Antibody Fv design against a bacterial XRE family transcriptional regulator

Target sequence: MPSKPKPLQEIVAENVRRERTSLGISQEEFAARCGYHRTYIGAIERAERNITLSTLEALAAALKLDIKELLVRHD

Starting Fv: VH: QVQLQQWGAGLLKPSETLSLTCAVYGVSISGYWWYWIRQPPGKGLEWIGEISTIGITKYNPSLKSRVTISVDTSKNQFSLKLSSVTAADTAVYYCARQLRRTRKNRALALDIWGQGTMVTVSS VL: DIQMTQSPSSLSASVGDRVTITCRASQSNSLTRNWYQQKPGKAPKLLIYAATSLYSGVPSRFSGSGSGTDFTLTISSLQPEDFATYYCQQFYSLSYTFGQGTKLEIK

Predicted starting complex, target first:
Amino acid sequence: MPSKPKPLQEIVAENVRRERTSLGISQEEFAARCGYHRTYIGAIERAERNITLSTLEALAAALKLDIKELLVRHD
Amino acid sequence: QVQLQQWGAGLLKPSETLSLTCAVYGVSISGYWWYWIRQPPGKGLEWIGEISTIGITKYNPSLKSRVTISVDTSKNQFSLKLSSVTAADTAVYYCARQLRRTRKNRALALDIWGQGTMVTVSS
Amino acid sequence: DIQMTQSPSSLSASVGDRVTITCRASQSNSLTRNWYQQKPGKAPKLLIYAATSLYSGVPSRFSGSGSGTDFTLTISSLQPEDFATYYCQQFYSLSYTFGQGTKLEIK
């Protein structure tokens, strides 16, 4: 069966987790850098939150990443 | 061509505040991450801190209580303040830009550096 | 904190020699392996980023490689302008760490 395209919320969750772990930082360290609680970061990475554009910008800034890279589907 | 030009007072007395400015030419300051690094005479490089594209700072824990990094987007400049200086703060101070991360380039390298400012704290 | 150890700390070599400088990270999951060259009185210059990528304008005699916690800078045929101090650098757990430097001198 062809799979449905992933919702953007899941794409962002996967990209944030991938980029965070690639930098070797914990959710707690990452939350502190973003100015958020760890539980919020956890919820984002589990795709439990539909985040604002401002939140997306803060996540990208903390990952030192162009914001568009958080929106790209990976193979 | 992207260039960083830095300035500030080079001779301080103990307890004064070091204040340096870095002007950015050739790109908008808002698109990048900016750094201060120092090098005591004859010694290696020490990271002082950074400021993100949205103004979030991160500092070396050994200096954290004394360091402030800020950005002035209207002037395309960012700055360093280091309070309560001692002779141990004598060093050349550099500003630098981080090379932007992309999917193909994951490096957190500092590709453009200022010319350096020698700061001497008399003792 | 992350520790970086460069070896050797100093090195004498002749023009034309092949030179290798090694950097060892204390953590096996270091992600960023960058090399800088610094001449006396000058700011550092980026040579190699992401372990193996040559920065724009850097001569092809410079190359980088890495394996696990070890990564190297190699100069295949040393030139007179290559006498400098070389620093490795990494980013891990929100920290930037530089090696202590390797001073390369002409024999």

The starting Fv sat across the regulator's helices and loops, contacting residues between Glu19 and Arg33 and between Glu57 and His74. Several VH side chains surrounded target Lys64, CDR-H3 arginines paired with target Glu19, Asp66 and Glu69, and VL covered the area around target Leu23. Binder residues are marked VH or VL, unmarked residues are the target's, and numbering is sequential along each chain. Nothing was measured experimentally; all structures and binding effects are computational predictions.

VH I54L + VH R103N on the binder brought predicted binding down against the starting design, which remained the baseline. VH Ile54 had rested against Glu57, Ala58 and Ala61, whereas leucine only grazed that helix. VH Asn103 hydrogen-bonded to Glu69 but gave up the arginine's salt bridge and its reach to Val72 and His74. Either loss may have mattered.

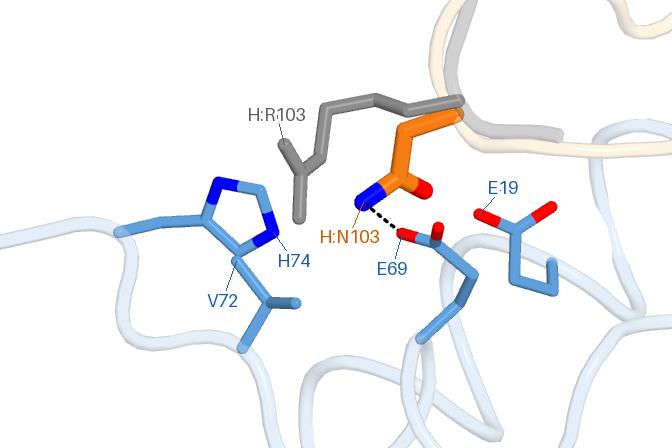
VH R103N near target Glu69, Val72 and His74, with the old side chain gray, the new one orange and target residues blue. The close-ups each come from a single predicted structure, whose polar contacts are dashed; the text goes by what most predictions agree on, which may be fewer bonds.

Mutant VH I56M + VH R100P showed a gain in predicted affinity and became the baseline. VH Met56, like the isoleucine, only brushed Arg33. VH Pro100 lay against Asp66 where arginine had formed a salt bridge, so that bridge appeared dispensable. Proline may have steadied CDR-H3, but the contacts did not explain the gain.

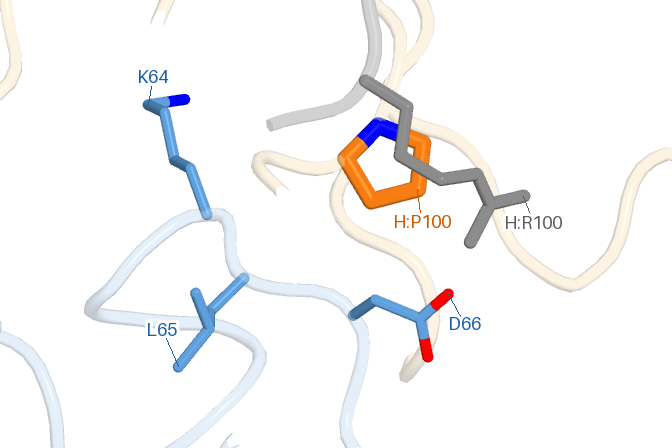
VH R100P beside target Lys64, Leu65 and Asp66.

For VH Y35W + VL S93R, the prediction was that binding went up, and both changes were kept. VL Ser93 had hydrogen-bonded to Glu29; the longer, charged arginine formed a salt bridge there, lay along Gly24 and Ile25, and bonded to the Gly24 backbone. VH Trp35 lost the tyrosine's hydrogen bond to Lys64, but VH Gln98 and VL Tyr96 now bonded to that lysine, perhaps compensating.

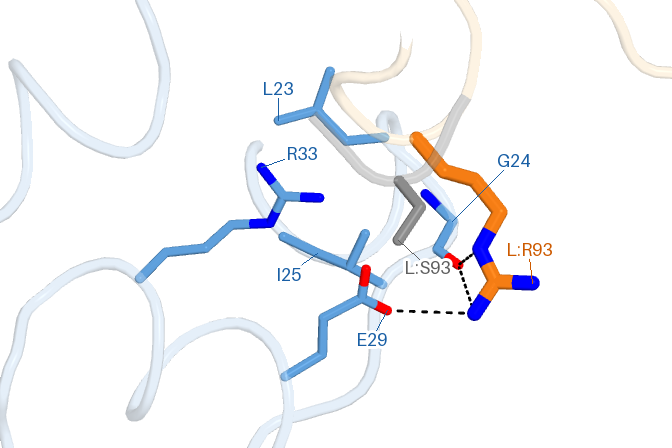
VL S93R beside target Gly24, Ile25 and Glu29.

VH T102S + VL L31Y + VL L94T + VL Y96W sent predicted binding far below the baseline. VL Trp96 lost the hydrogen bond to Lys64, and VL Thr94 lost the leucine's packing against Leu23 and Arg33. VH Ser102 made closer contact with Glu69, while VL position 31 stayed peripheral. No single change could be blamed from this mutant.

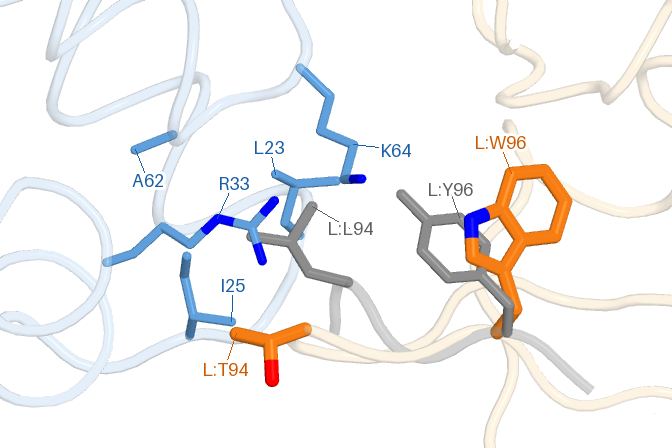
VL L94T + VL Y96W with target Leu23, Arg33 and Lys64.

Mutant VL L31Y + VL Y55Q gained predicted affinity and was carried forward. VL Tyr31 only skimmed Ser22, and VL position 55 had no lasting contact before or after. Elsewhere, VH Thr102 settled against Asp66 and VL Leu94 against Lys64, so the benefit may have been indirect. VL L31Y was thus an unlikely cause of the preceding drop.

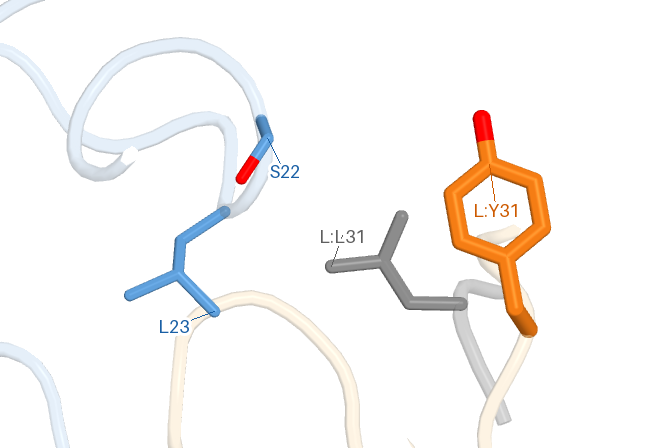
VL L31Y near target Ser22 and Leu23.

For VH S52W + VH R106H + VL Y31H + VL L94R, computed binding was down. VH His106 lost the salt bridge to Glu19, and VL His31 made no stable contact. VL Arg94 paired with Glu29 but replaced hydrophobic packing with a positive charge near Arg33. These costs probably outweighed the new hydrogen bond from VH Trp52 to Glu57.

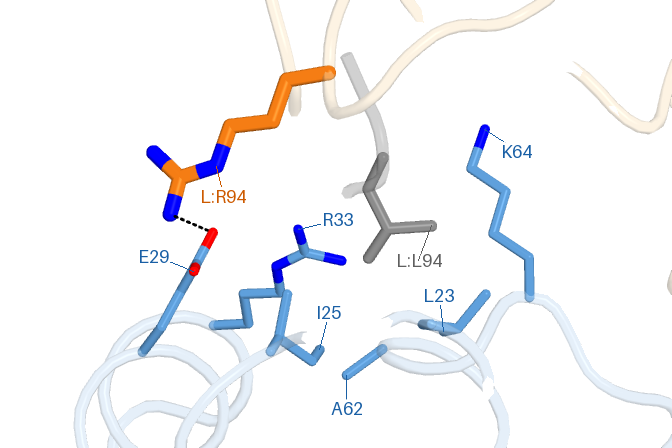
VL L94R among target Leu23, Glu29 and Arg33.

VH E50K + VH L108W left predicted binding far below the baseline. VH Glu50 had formed a salt bridge with Lys64, and VH Leu108 had leaned on the same residue. The mutant could not be placed reliably on the target, so charge repulsion and crowding around Lys64 were only plausible causes.

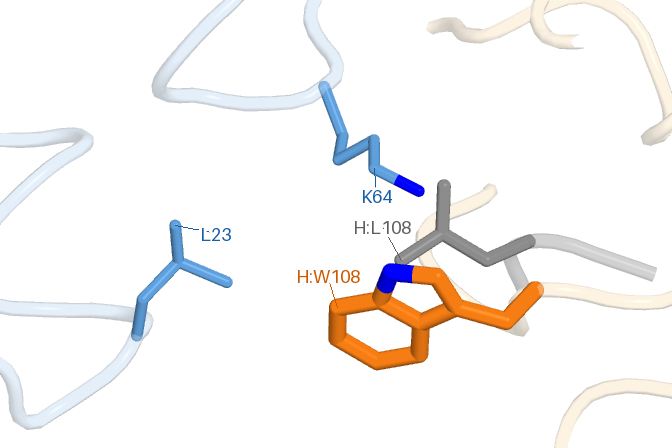
VH L108W overlaid on the baseline's pose, near target Leu23 and Lys64.

Mutant VH P100V + VL L94V showed essentially no change in predicted affinity, and the baseline stood. VH Val100 extended the proline's Asp66 contact to Lys64 and Leu65, while the shorter VL Val94 lost the leucine's packing. The effects may have cancelled, or both may have been small.

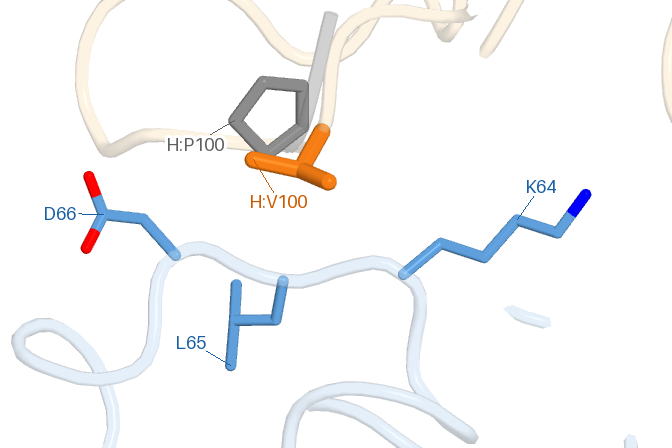
VH P100V alongside target Lys64, Leu65 and Asp66.

The prediction for VH M56F + VH R103I was weaker binding. VH Met56 had by then nestled against Ala61 and Ala62, a fit the more rigid phenylalanine did not reproduce. VH Ile103 retained the backbone hydrogen bond to Glu69 but removed a positive charge near that acid. Either change could have contributed.

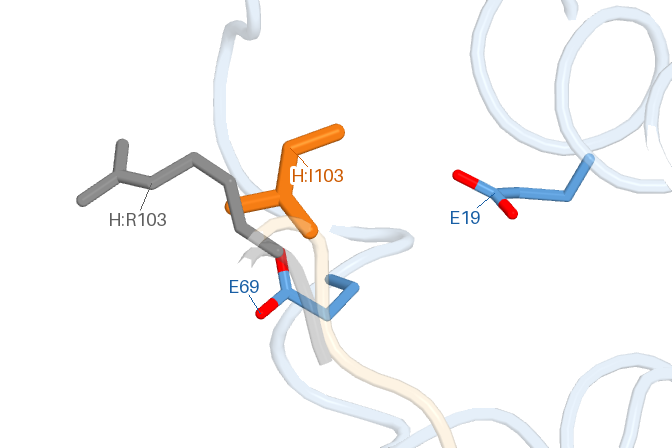
VH R103I with target Glu19 and Glu69.

VH W33I + VH Q98W cut predicted binding sharply against the baseline. Both new side chains touched Lys64, but VH Ile33 lacked the tryptophan's contact with Ala61, and VH Trp98 lacked the glutamine's hydrogen bond to the lysine. Nonpolar contact with Lys64 seemed a poor substitute for a broad ring and a polar partner.

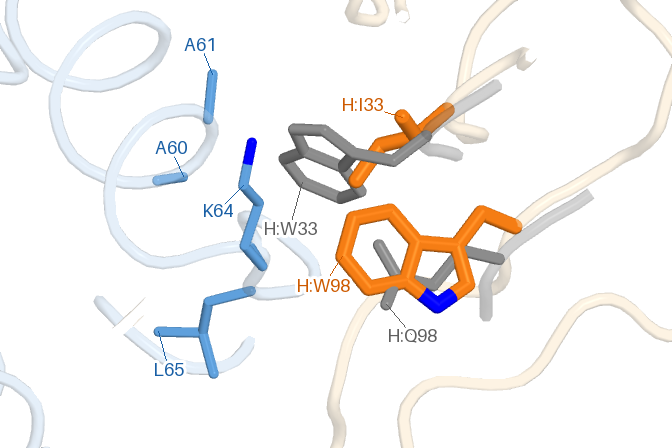
VH W33I + VH Q98W around target Ala61 and Lys64.

Mutant VH R101W + VL R93L suffered a large loss in predicted affinity. VH Trp101 kept the main-chain bonds to Lys64 and Asp66, but the Glu19 salt bridge became a hydrogen bond, and the bonds to Ser22 and the Leu63 backbone disappeared. VL Leu93 still touched Gly24 without bonding to its backbone. Arginine's ability to donate several hydrogen bonds probably mattered at one or both sites.

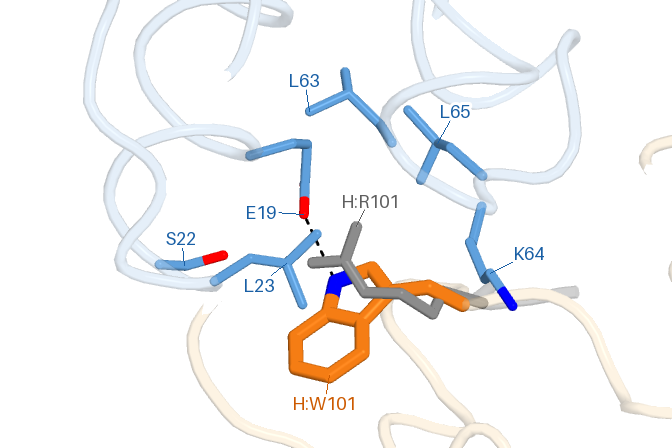
VH R101W among target Glu19, Ser22, Leu23 and Leu63.

For VH E50K + VH S52N, computed binding was far down. VH Ser52 had scarcely reached Ala61, whereas VH Glu50 had paired with Lys64. Again no trustworthy binding orientation emerged. Both mutants with this behavior shared VH E50K, which pointed to the charge reversal facing Lys64.

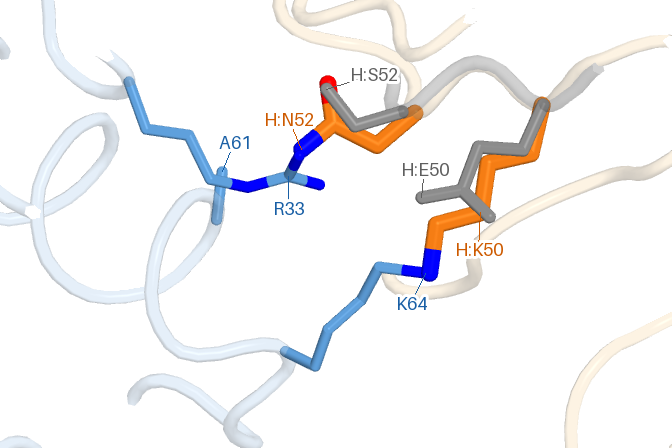
VH E50K + VH S52N superimposed on the baseline's pose, with target Arg33, Ala61 and Lys64.

VH S52N + VH I54L + VH L108N + VL Y92R raised predicted binding and became the baseline. VH Asn108 replaced the leucine's nonpolar contact with a hydrogen bond to the Lys64 backbone, a possible source of the gain, though not an isolated one. VH Leu54 rested on Glu57 and Ala58, and VH Trp33 regained a bond to the Ala61 backbone. VH Asn52 stayed marginal, and VL Arg92 made no persistent contact. VH S52N and VH I54L, previously seen in losing mutants, were at least tolerated here.

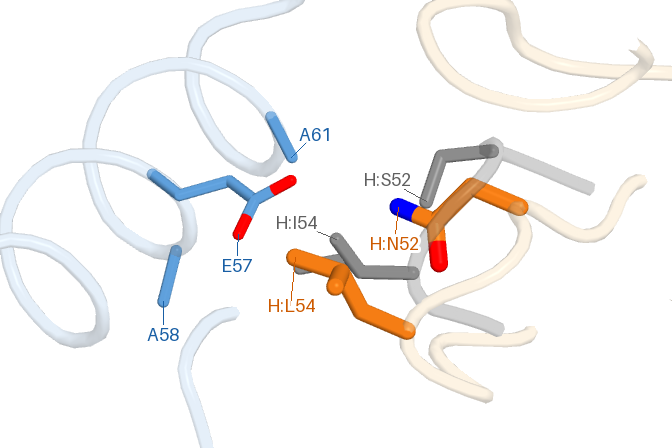
VH I54L + VH S52N beside target Glu57, Ala58 and Ala61.

Mutant VH K58E + VH N108Y showed a large loss in predicted affinity, even though VH Glu58 turned a like-charge encounter with Arg33 into a salt bridge. VH Tyr108 lost the bond to the Lys64 backbone, VH Gln98 lost its hold on Lys64, and VH Arg101 came off Leu23. The bulky ring may have disrupted this cluster.

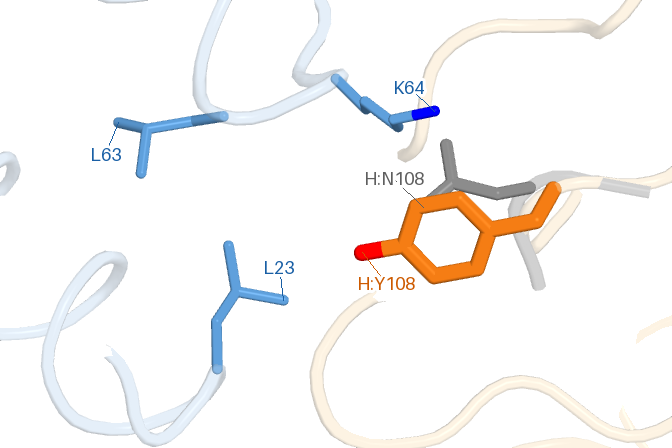
VH N108Y near target Leu23, Leu63 and Lys64.

For VL T52S + VL L94T, predicted binding was about flat, and neither change was kept. VL position 52 remained off the interface, and VL Thr94 gave up the leucine's contacts with Leu23, Arg33 and Lys64. That packing apparently counted for little, making VL Y96W or VH T102S likelier causes of the earlier steep drop involving VL L94T.

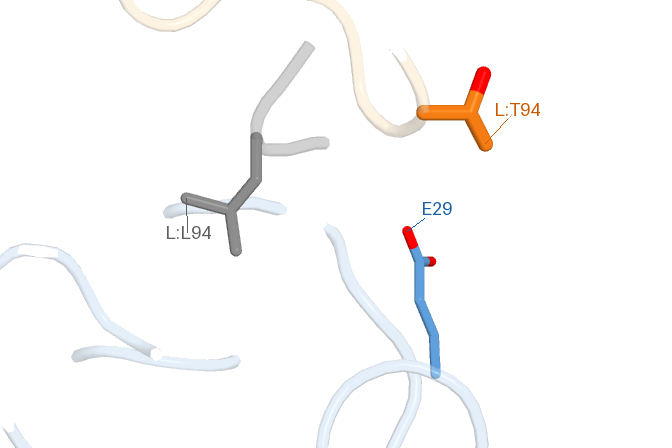
VL L94T near target Glu29, with the baseline binder overlaid on the mutant's pose.

The best design was the baseline established by VH S52N + VH I54L + VH L108N + VL Y92R. In all, it carried Y35W + S52N + I54L + I56M + R100P + L108N in VH and L31Y + Y55Q + Y92R + S93R in VL. It was predicted to bind far better than the start, with a confidently modelled interface.

Final Fv: VH: QVQLQQWGAGLLKPSETLSLTCAVYGVSISGYWWWWIRQPPGKGLEWIGEINTLGMTKYNPSLKSRVTISVDTSKNQFSLKLSSVTAADTAVYYCARQLPRTRKNRANALDIWGQGTMVTVSS VL: DIQMTQSPSSLSASVGDRVTITCRASQSNSYTRNWYQQKPGKAPKLLIYAATSLQSGVPSRFSGSGSGTDFTLTISSLQPEDFATYYCQQFRRLSYTFGQGTKLEIK

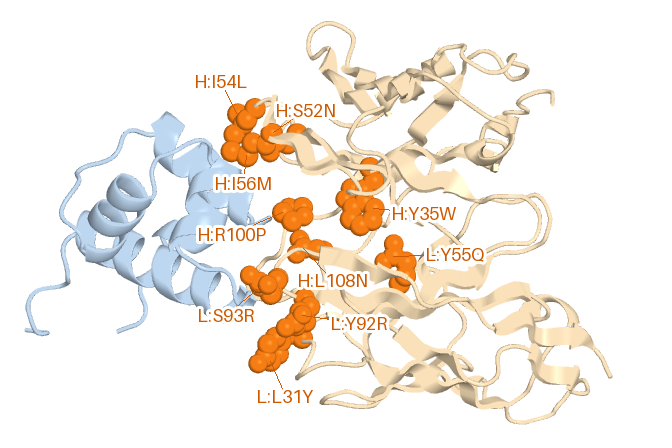
The final complex, with the target pale blue, the binder pale orange and side chains that differ from the start as orange spheres.

Overall, the predictions favored a binder organized around target Lys64: an acid at VH 50 for its charge, modest polar side chains at VH 98 and VH 108 for hydrogen bonds, and tryptophan at VH 33 spanning to Ala61. They also favored arginines at VH 101 and VH 106 facing Glu19, arginine at VL 93 along the Gly24 backbone, and aliphatic side chains or methionine at VH 54 and VH 56 against the alanine-rich helix. VH 100 accepted proline or valine, and VL 94 tolerated smaller neutral residues. Because changes were always tested in groups, these assignments remain inferences. The clearest thing to avoid was a positive charge at VH 50, followed by bulky aromatics at VH 98, VH 101 or VH 108.